# Mutating a nanobody against a Crp-like helix-turn-helix protein from Nocardiopsis

Target: MTVITVEEYSFFQAQELALVLPLFRLSATEYDVWNTLLGHMAHGGRVPLSRADLAQRLNIKPEVVSRATGRLRELGLIWRLNRSLWQINPQIAFKGTAAEWTEAINTTPDDVPEIPLPDYKVRPPRRTITARHRHLEPVD

Starting nanobody, numbered sequentially: EVQLVESGGGLVQAGGSLRLSCAASGSISRNSGLGWYRQAPGKQRVVVASILGLFMTLYSNSVKGRFTISRDNAKNTVYLQMNSLKPEDTAVYYCWLFQGKNKDYWGQGTQVTVSS

A model of the two together, with the target as the first chain:
């Protein structure tokens, strides 16, 4: 059985992920939460940490964790399986076999948004645009 | 309703190279699983190489460093570059496309025969 492991993907996946993540415009806290989840990923792409665990590990308030995980969920990078278990989007990262990967994709909730990977050669300009800007375009 | 058409198989001497192509009808989502499997006589079909999701690449240990999988989204085509071929690479090679929600598609297969 061939297993997709962190070692098999570490160099190539790390390079591609590093090129993609800035396109999401994550805050410093959101990056910290994202990297904590990746670092604790178990078999099946699942992360057995509660929001309280994240708050304790990062030494931040629970409401800050809630906002950060909420943003990561909105972007489709993670979703919640229960109060103490996260699924990292198997399109982005995964630990397991190819067969396990197909099962993870088959059980992805229907409401998970497609990962927005625009074909940019240059990262678009940062703006102070948010959902509440008066001429709003959705932040993608 | 995706159709997959493989090409590029044939007979080659050990140490040689072949490039397999698999053209898909219609667009291939970048969220798809794409790959090559092979089946030697009397054996089960097994994975050779795949691209899973956006950028995760899997190779079986027997082909690492010799085979390279790639995709061309503009042409809806996946490739398998096979270098340093060995007689044990002899098999029927199948293109695989997985579009999620149990939507698997397979090509008809292309024979690769590596003579000693």
């Amino acid at each position: 059985m061939t297993v997709i492991t962190v070692e098999e993907y570490s160099f190539f996946q790390a390079q591609e992920l590093a090129l993609v993540l800035p396109l999401f415009r994550l805050s410093a806290t959101e990056y910290d939460v994202w990297n904590t989840l990746l670092g604790h990923m178990a078999h099946g792409g699942r992360v057995p940490l509660s929001r309280a665990d994240l708050a304790q590990r990062l030494n931040i308030k629970p409401e800050v964790v809630s906002r950060a995980t909420g943003r990561l969920r909105e972007l489709g990078l993670i979703w919640r399986l229960n109060r103490s278990l996260w699924q990292i989007n198997p399109q982005i990262a995964f630990k397991g076999t190819a067969a396990e990967w197909t099962e993870a994709i088959n059980t992805t909730p229907d409401d998970v948004p497609e990962i927005p990977l625009p074909d940019y050669k240059v990262r678009p300009p940062r703006r102070t645009i948010t959902a509440r800007h008066r001429h709003l375009e959705p932040v993608d | 309703e995706v159709q997959l058409v493989e090409s590029g198989g044939g007979l080659v001497q050990a140490g040689g190279s072949l490039r397999l192509s698999c053209a898909a009808s219609g667009s291939i989502s970048r969220n798809s699983g794409l790959g090559w499997y092979r089946q030697a006589p009397g054996k089960q079909r097994v994975v050779v190489a795949s691209i899973l999701g956006l950028f995760m690449t899997l190779y079986s240990n027997s082909v690492k460093g010799r085979f390279t999988i790639s995709r061309d989204n503009a042409k809806n085509t996946v490739y398998l570059q096979m270098n340093s071929l060995k007689p044990e690479d002899t098999a029927v090679y199948y293109c695989w496309l997985f579009q999620g929600k149990n939507k698997d598609y397979w090509g008809q297969g292309t024979q690769v025969t590596v003579s000693s």

All structures and outcomes here were computed, and none was measured in the laboratory.

## Y59M and K101I

Binder Y59, in CDR2, had no steady target contact. K101, in CDR3, formed a salt bridge with target D110 and hydrogen bonds with N106 and T108. The variant was predicted to be deleterious and could not be placed reliably, so the starting design remained the current lead. Isoleucine cannot form a salt bridge, although either mutation could have been responsible.

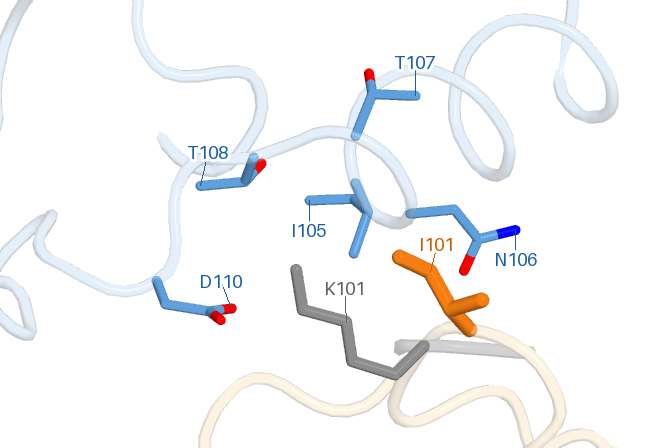
K101I overlaid on the earlier pose near target N106, T108 and D110, with the old side chain gray, the new one orange and target residues blue. Throughout, dashed lines are the polar contacts of just the one model drawn; the text goes by what most predictions agree on, which may be fewer bonds.

## G100N

G100, in CDR3, only grazed target I105 and N106. Asparagine came out behind in the prediction, with no dependable pose. The loop may need glycine's small size or backbone freedom.

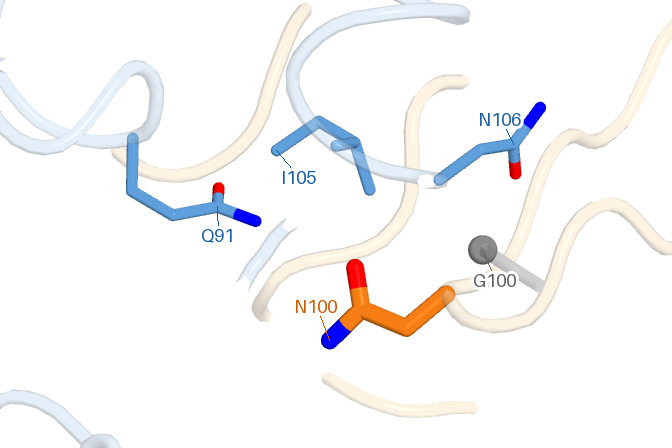
G100N overlaid on the earlier pose near target Q91, I105 and N106.

## Y59H

This mutation changed only Y59, which lacked a stable target partner. It was predicted to be harmful and left the pose uncertain, a result the contacts did not explain.

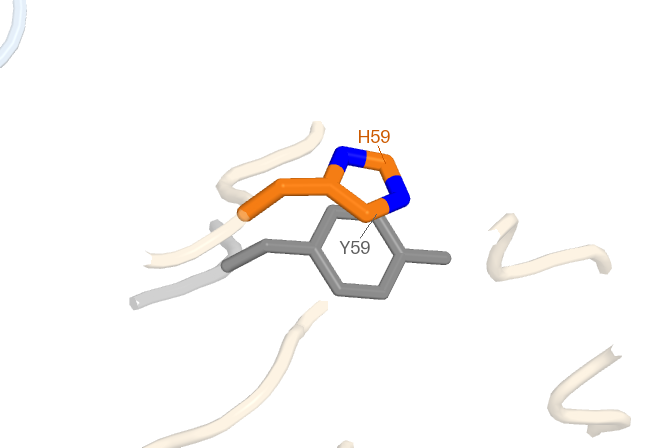
Y59H, with no target residue near enough to draw.

## F98Y and N102G

In CDR3, F98 rested against target W101, T102 and I105, while N102 hydrogen-bonded to target N106. The pair was predicted to be damaging, and no reliable complex emerged. Added bulk at 98 or the missing amide at 102 might have been the cause.

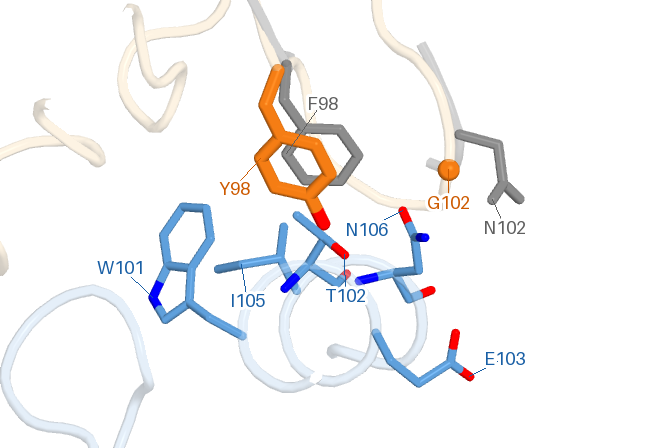
F98Y and N102G overlaid on the earlier pose near target W101, T102, I105 and N106.

## F98S and D104E

This variant removed the F98 ring from target W101, T102 and I105 and lengthened CDR3 residue D104, which had no lasting contact. It came out ahead in the prediction and became the current lead.

S98 hydrogen-bonded to target N106, and E104 lay against the same residue. The pose shifted, giving framework Y37 a hydrogen bond to target T102 while binder L54 and K101 each lost a backbone bond. A smaller side chain at 98 may have let the binder reseat, but the mutations were not tested separately.

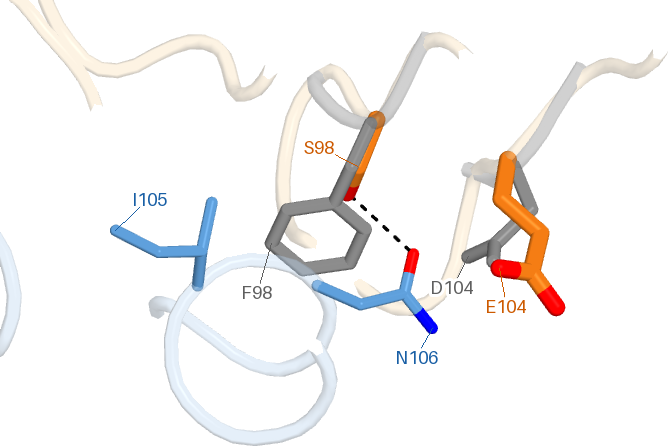
F98S and D104E beside target I105 and N106, with the old binder overlaid on the new pose.

## L52P

L52, in CDR2, packed against target W101 and I105. Proline was predicted to be deleterious and was not kept. It retained both contacts, but nearby L54 lost a backbone hydrogen bond to target Q91, suggesting that the rigid ring disturbed the loop.

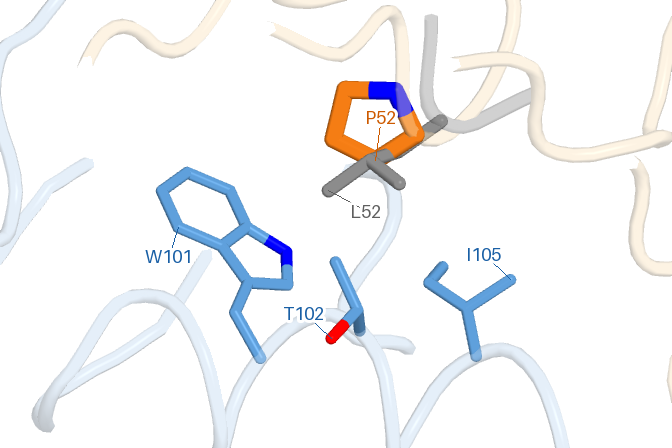
L52P beside target W101, T102 and I105.

## S29A and S98D

S29, in CDR1, brushed target E114, and S98 hydrogen-bonded to N106. This variant fell far behind in the prediction and had no trustworthy pose. Aspartate may have been repelled by nearby target E103, though S29A could also have contributed.

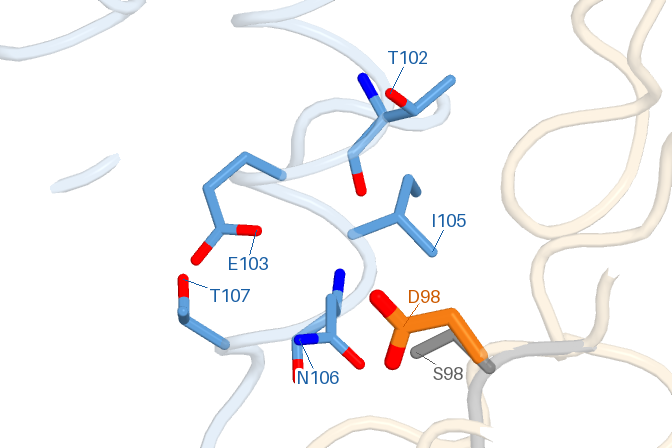
S98D overlaid on the earlier pose near target T102, E103 and N106.

## E104K

Binder E104 lay against target N106. Reversing its charge was predicted to be highly damaging, and the binder could no longer be positioned with confidence. One contact with a neutral residue did not explain so large an effect.

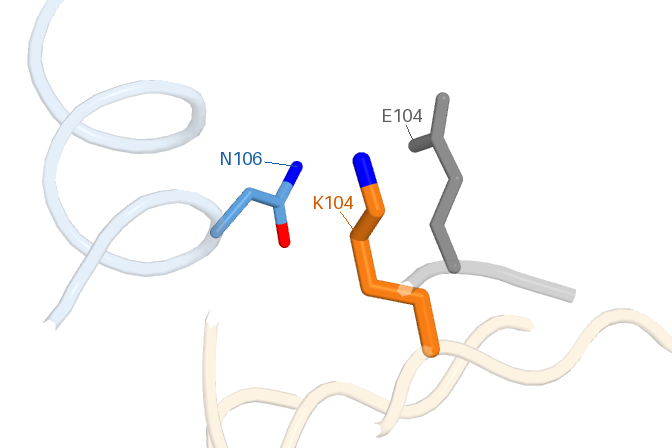
E104K beside target N106.

## G53M and G100S

G53, in CDR2, lightly touched target Q91, while G100 skimmed I105, N106 and T108. Replacing both was predicted to be very harmful and gave no reliable pose. As with G100N, the loops may not have accommodated side chains, but neither mutation could be singled out.

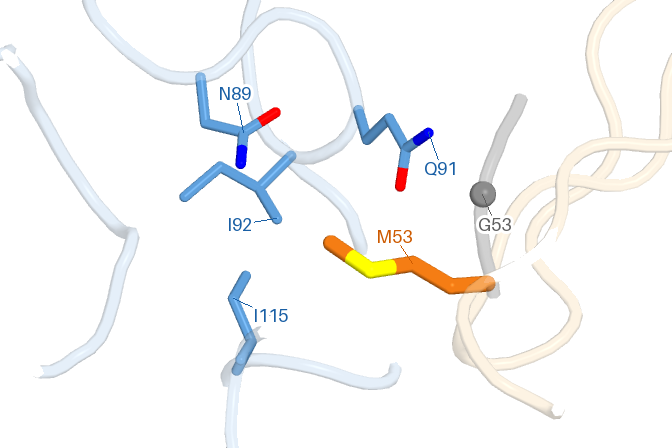
G53M near target N89, Q91, I92 and I115.

## L52S

Serine replaced the CDR2 leucine that leaned on target W101 and I105. The mutation was predicted to be strongly beneficial, and this variant became the current lead.

S52 hydrogen-bonded to the backbone of target Q91 and still touched W101. As the pose shifted, CDR1 residues S29 and N31 gained hydrogen bonds to target E114 and I115, respectively, although binder L54 lost its bond to Q91. A small hydroxyl side chain probably suited this site because it could bond to the target backbone, which the leucine and proline side chains could not.

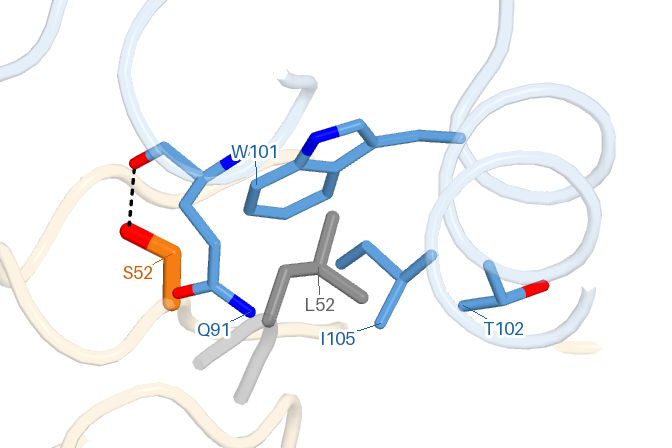
L52S beside target Q91, W101 and I105.

## S98H

The hydroxyl-bearing S98 still hydrogen-bonded to target N106. Histidine came out far behind in the prediction. It packed against I105 and N106 without that bond, and binder K101 lost a backbone bond to N106 as well. New contacts elsewhere, including binder N102 with target D110, apparently did not compensate. The ring may have been too bulky, consistent with the earlier phenylalanine and tyrosine variants.

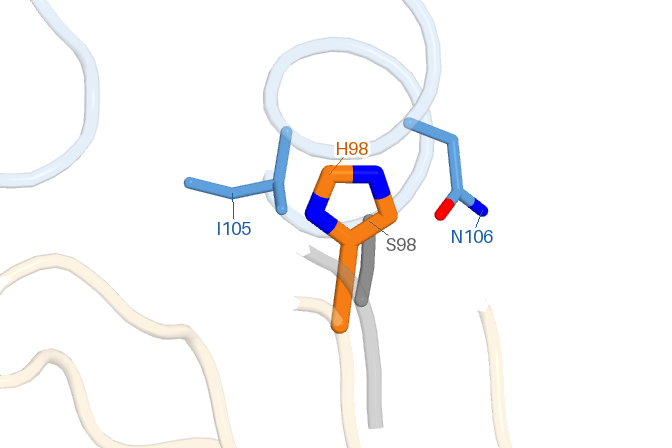
S98H beside target I105 and N106.

## Y59S and W96R

Y59 made only glancing contact with target A98, whereas W96, in CDR3, covered T102 and I105. The prediction put this pair behind the current lead.

S59 remained peripheral. R96 traded the packing for a salt bridge with target E103, and binder S98 lost its hydrogen bond to N106. Aromatic packing may have mattered more than a charge pair here, but Y59S could have shared the blame, since Y59H alone had also been unfavorable.

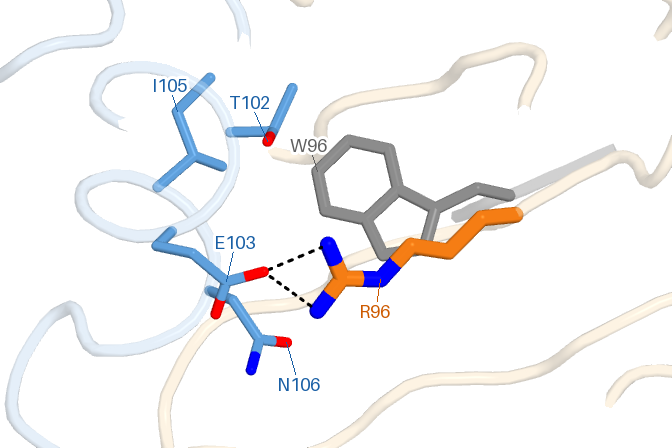
W96R beside target T102, E103 and I105.

## L54F and T57A

In CDR2, L54 contacted target A14, E16, L17, I92 and L117, while T57 scarcely reached W101. The variant was predicted to be advantageous and took over as the current lead.

F54 gave up L17 but added Q91 and I115, and A57 made no steady contact. Binder R30 gained a salt bridge with target E16, while Y37 packed against target T102 and W96 against W101. The larger ring plausibly filled a mostly hydrophobic patch better, although a contribution from T57A could not be excluded.

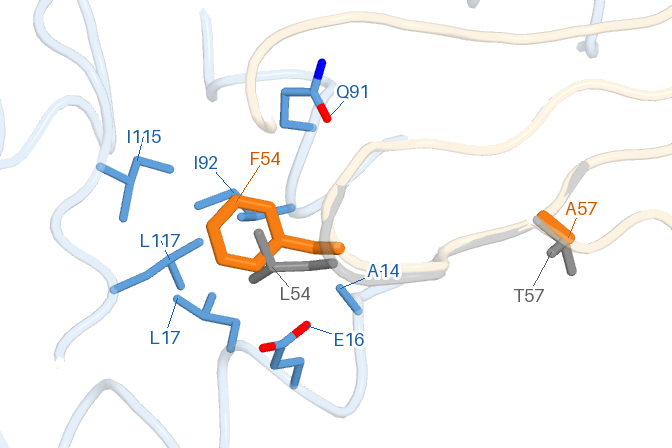
The L54F and T57A variant near target A14, E16, I92, I115 and L117.

## G33L

G33, in CDR1, sat at the fringe of target Q91, W101 and I105. Leucine was predicted to be severely deleterious. It packed against W101, T102 and I105, but binder Y37 lost its contacts with T102, and R30 its salt bridge with E16. The added side chain probably acted as a wedge between the surfaces.

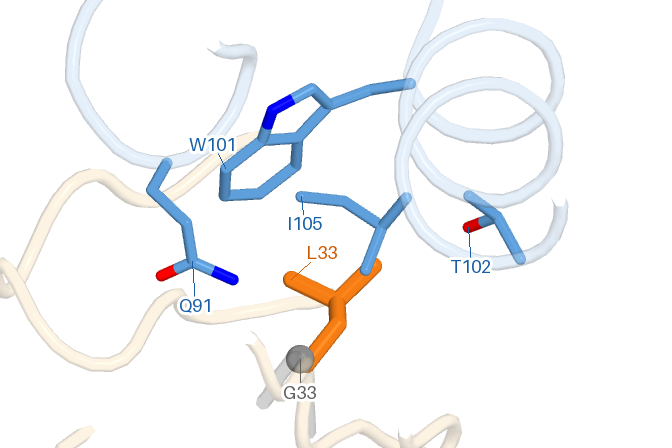
G33L beside target Q91, W101, T102 and I105.

## F54Q and W96L

This variant replaced two aromatic residues: F54, on the patch around target A14, I92 and L117, and W96, on target W101, T102 and I105. It was predicted to be strongly damaging and was discarded.

Q54 made only a backbone hydrogen bond to Q91, and L96 hardly reached T102. The pose shifted, binder S52 lost its bond to Q91, and R30 switched from target E16 to E114. Lost packing was the likely cause, though the cost could not be divided between the sites.

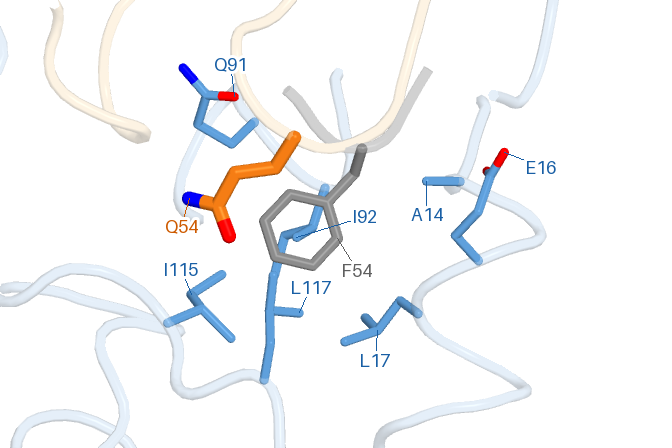
F54Q near target A14, Q91, I92 and L117.

## The resulting design and the target's preferences

The best design overall carried L52S, L54F, T57A, F98S and D104E. It came out far ahead of the start in the prediction, with a confidently modelled interface.

Final nanobody: EVQLVESGGGLVQAGGSLRLSCAASGSISRNSGLGWYRQAPGKQRVVVASISGFFMALYSNSVKGRFTISRDNAKNTVYLQMNSLKPEDTAVYYCWLSQGKNKEYWGQGTQVTVSS

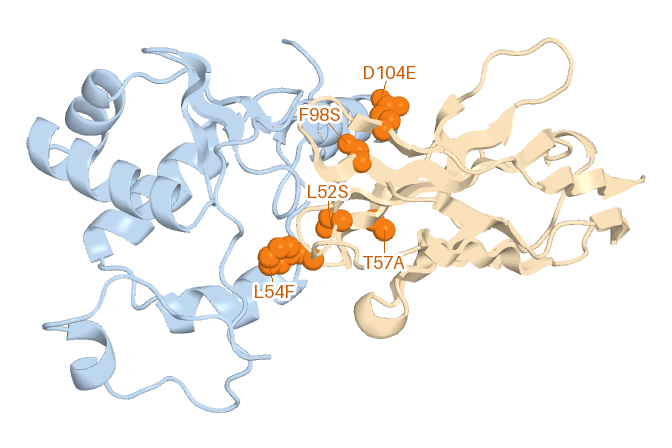
The final complex, with the target pale blue, the binder pale orange and the mutated side chains as orange spheres.

The predictions favored small hydroxyl side chains at binder positions 52 and 98, bonding to the target's Q91 backbone and to N106, respectively. They also favored designs with aromatic residues at 54, against target A14, I92, I115 and L117, and at 96, against the helix bearing W101, T102 and I105, although neither position was varied alone.

Binder M56 and L58 supplied further hydrophobic packing around target F12 and W101, and Y37 bonded to T102. In CDR1, S29 and R30 met the acidic target residues E114 and E16. The backbone of binder residues 101 to 103 bonded to target N106, with the acidic E104 alongside.

The predictions argued against proline at binder position 52, a ring at 98, lysine at 104 and replacing Y59. They favored keeping glycine at 33 and 100, and more tentatively at 53, where room for a close fit appeared to matter more than extra contacts.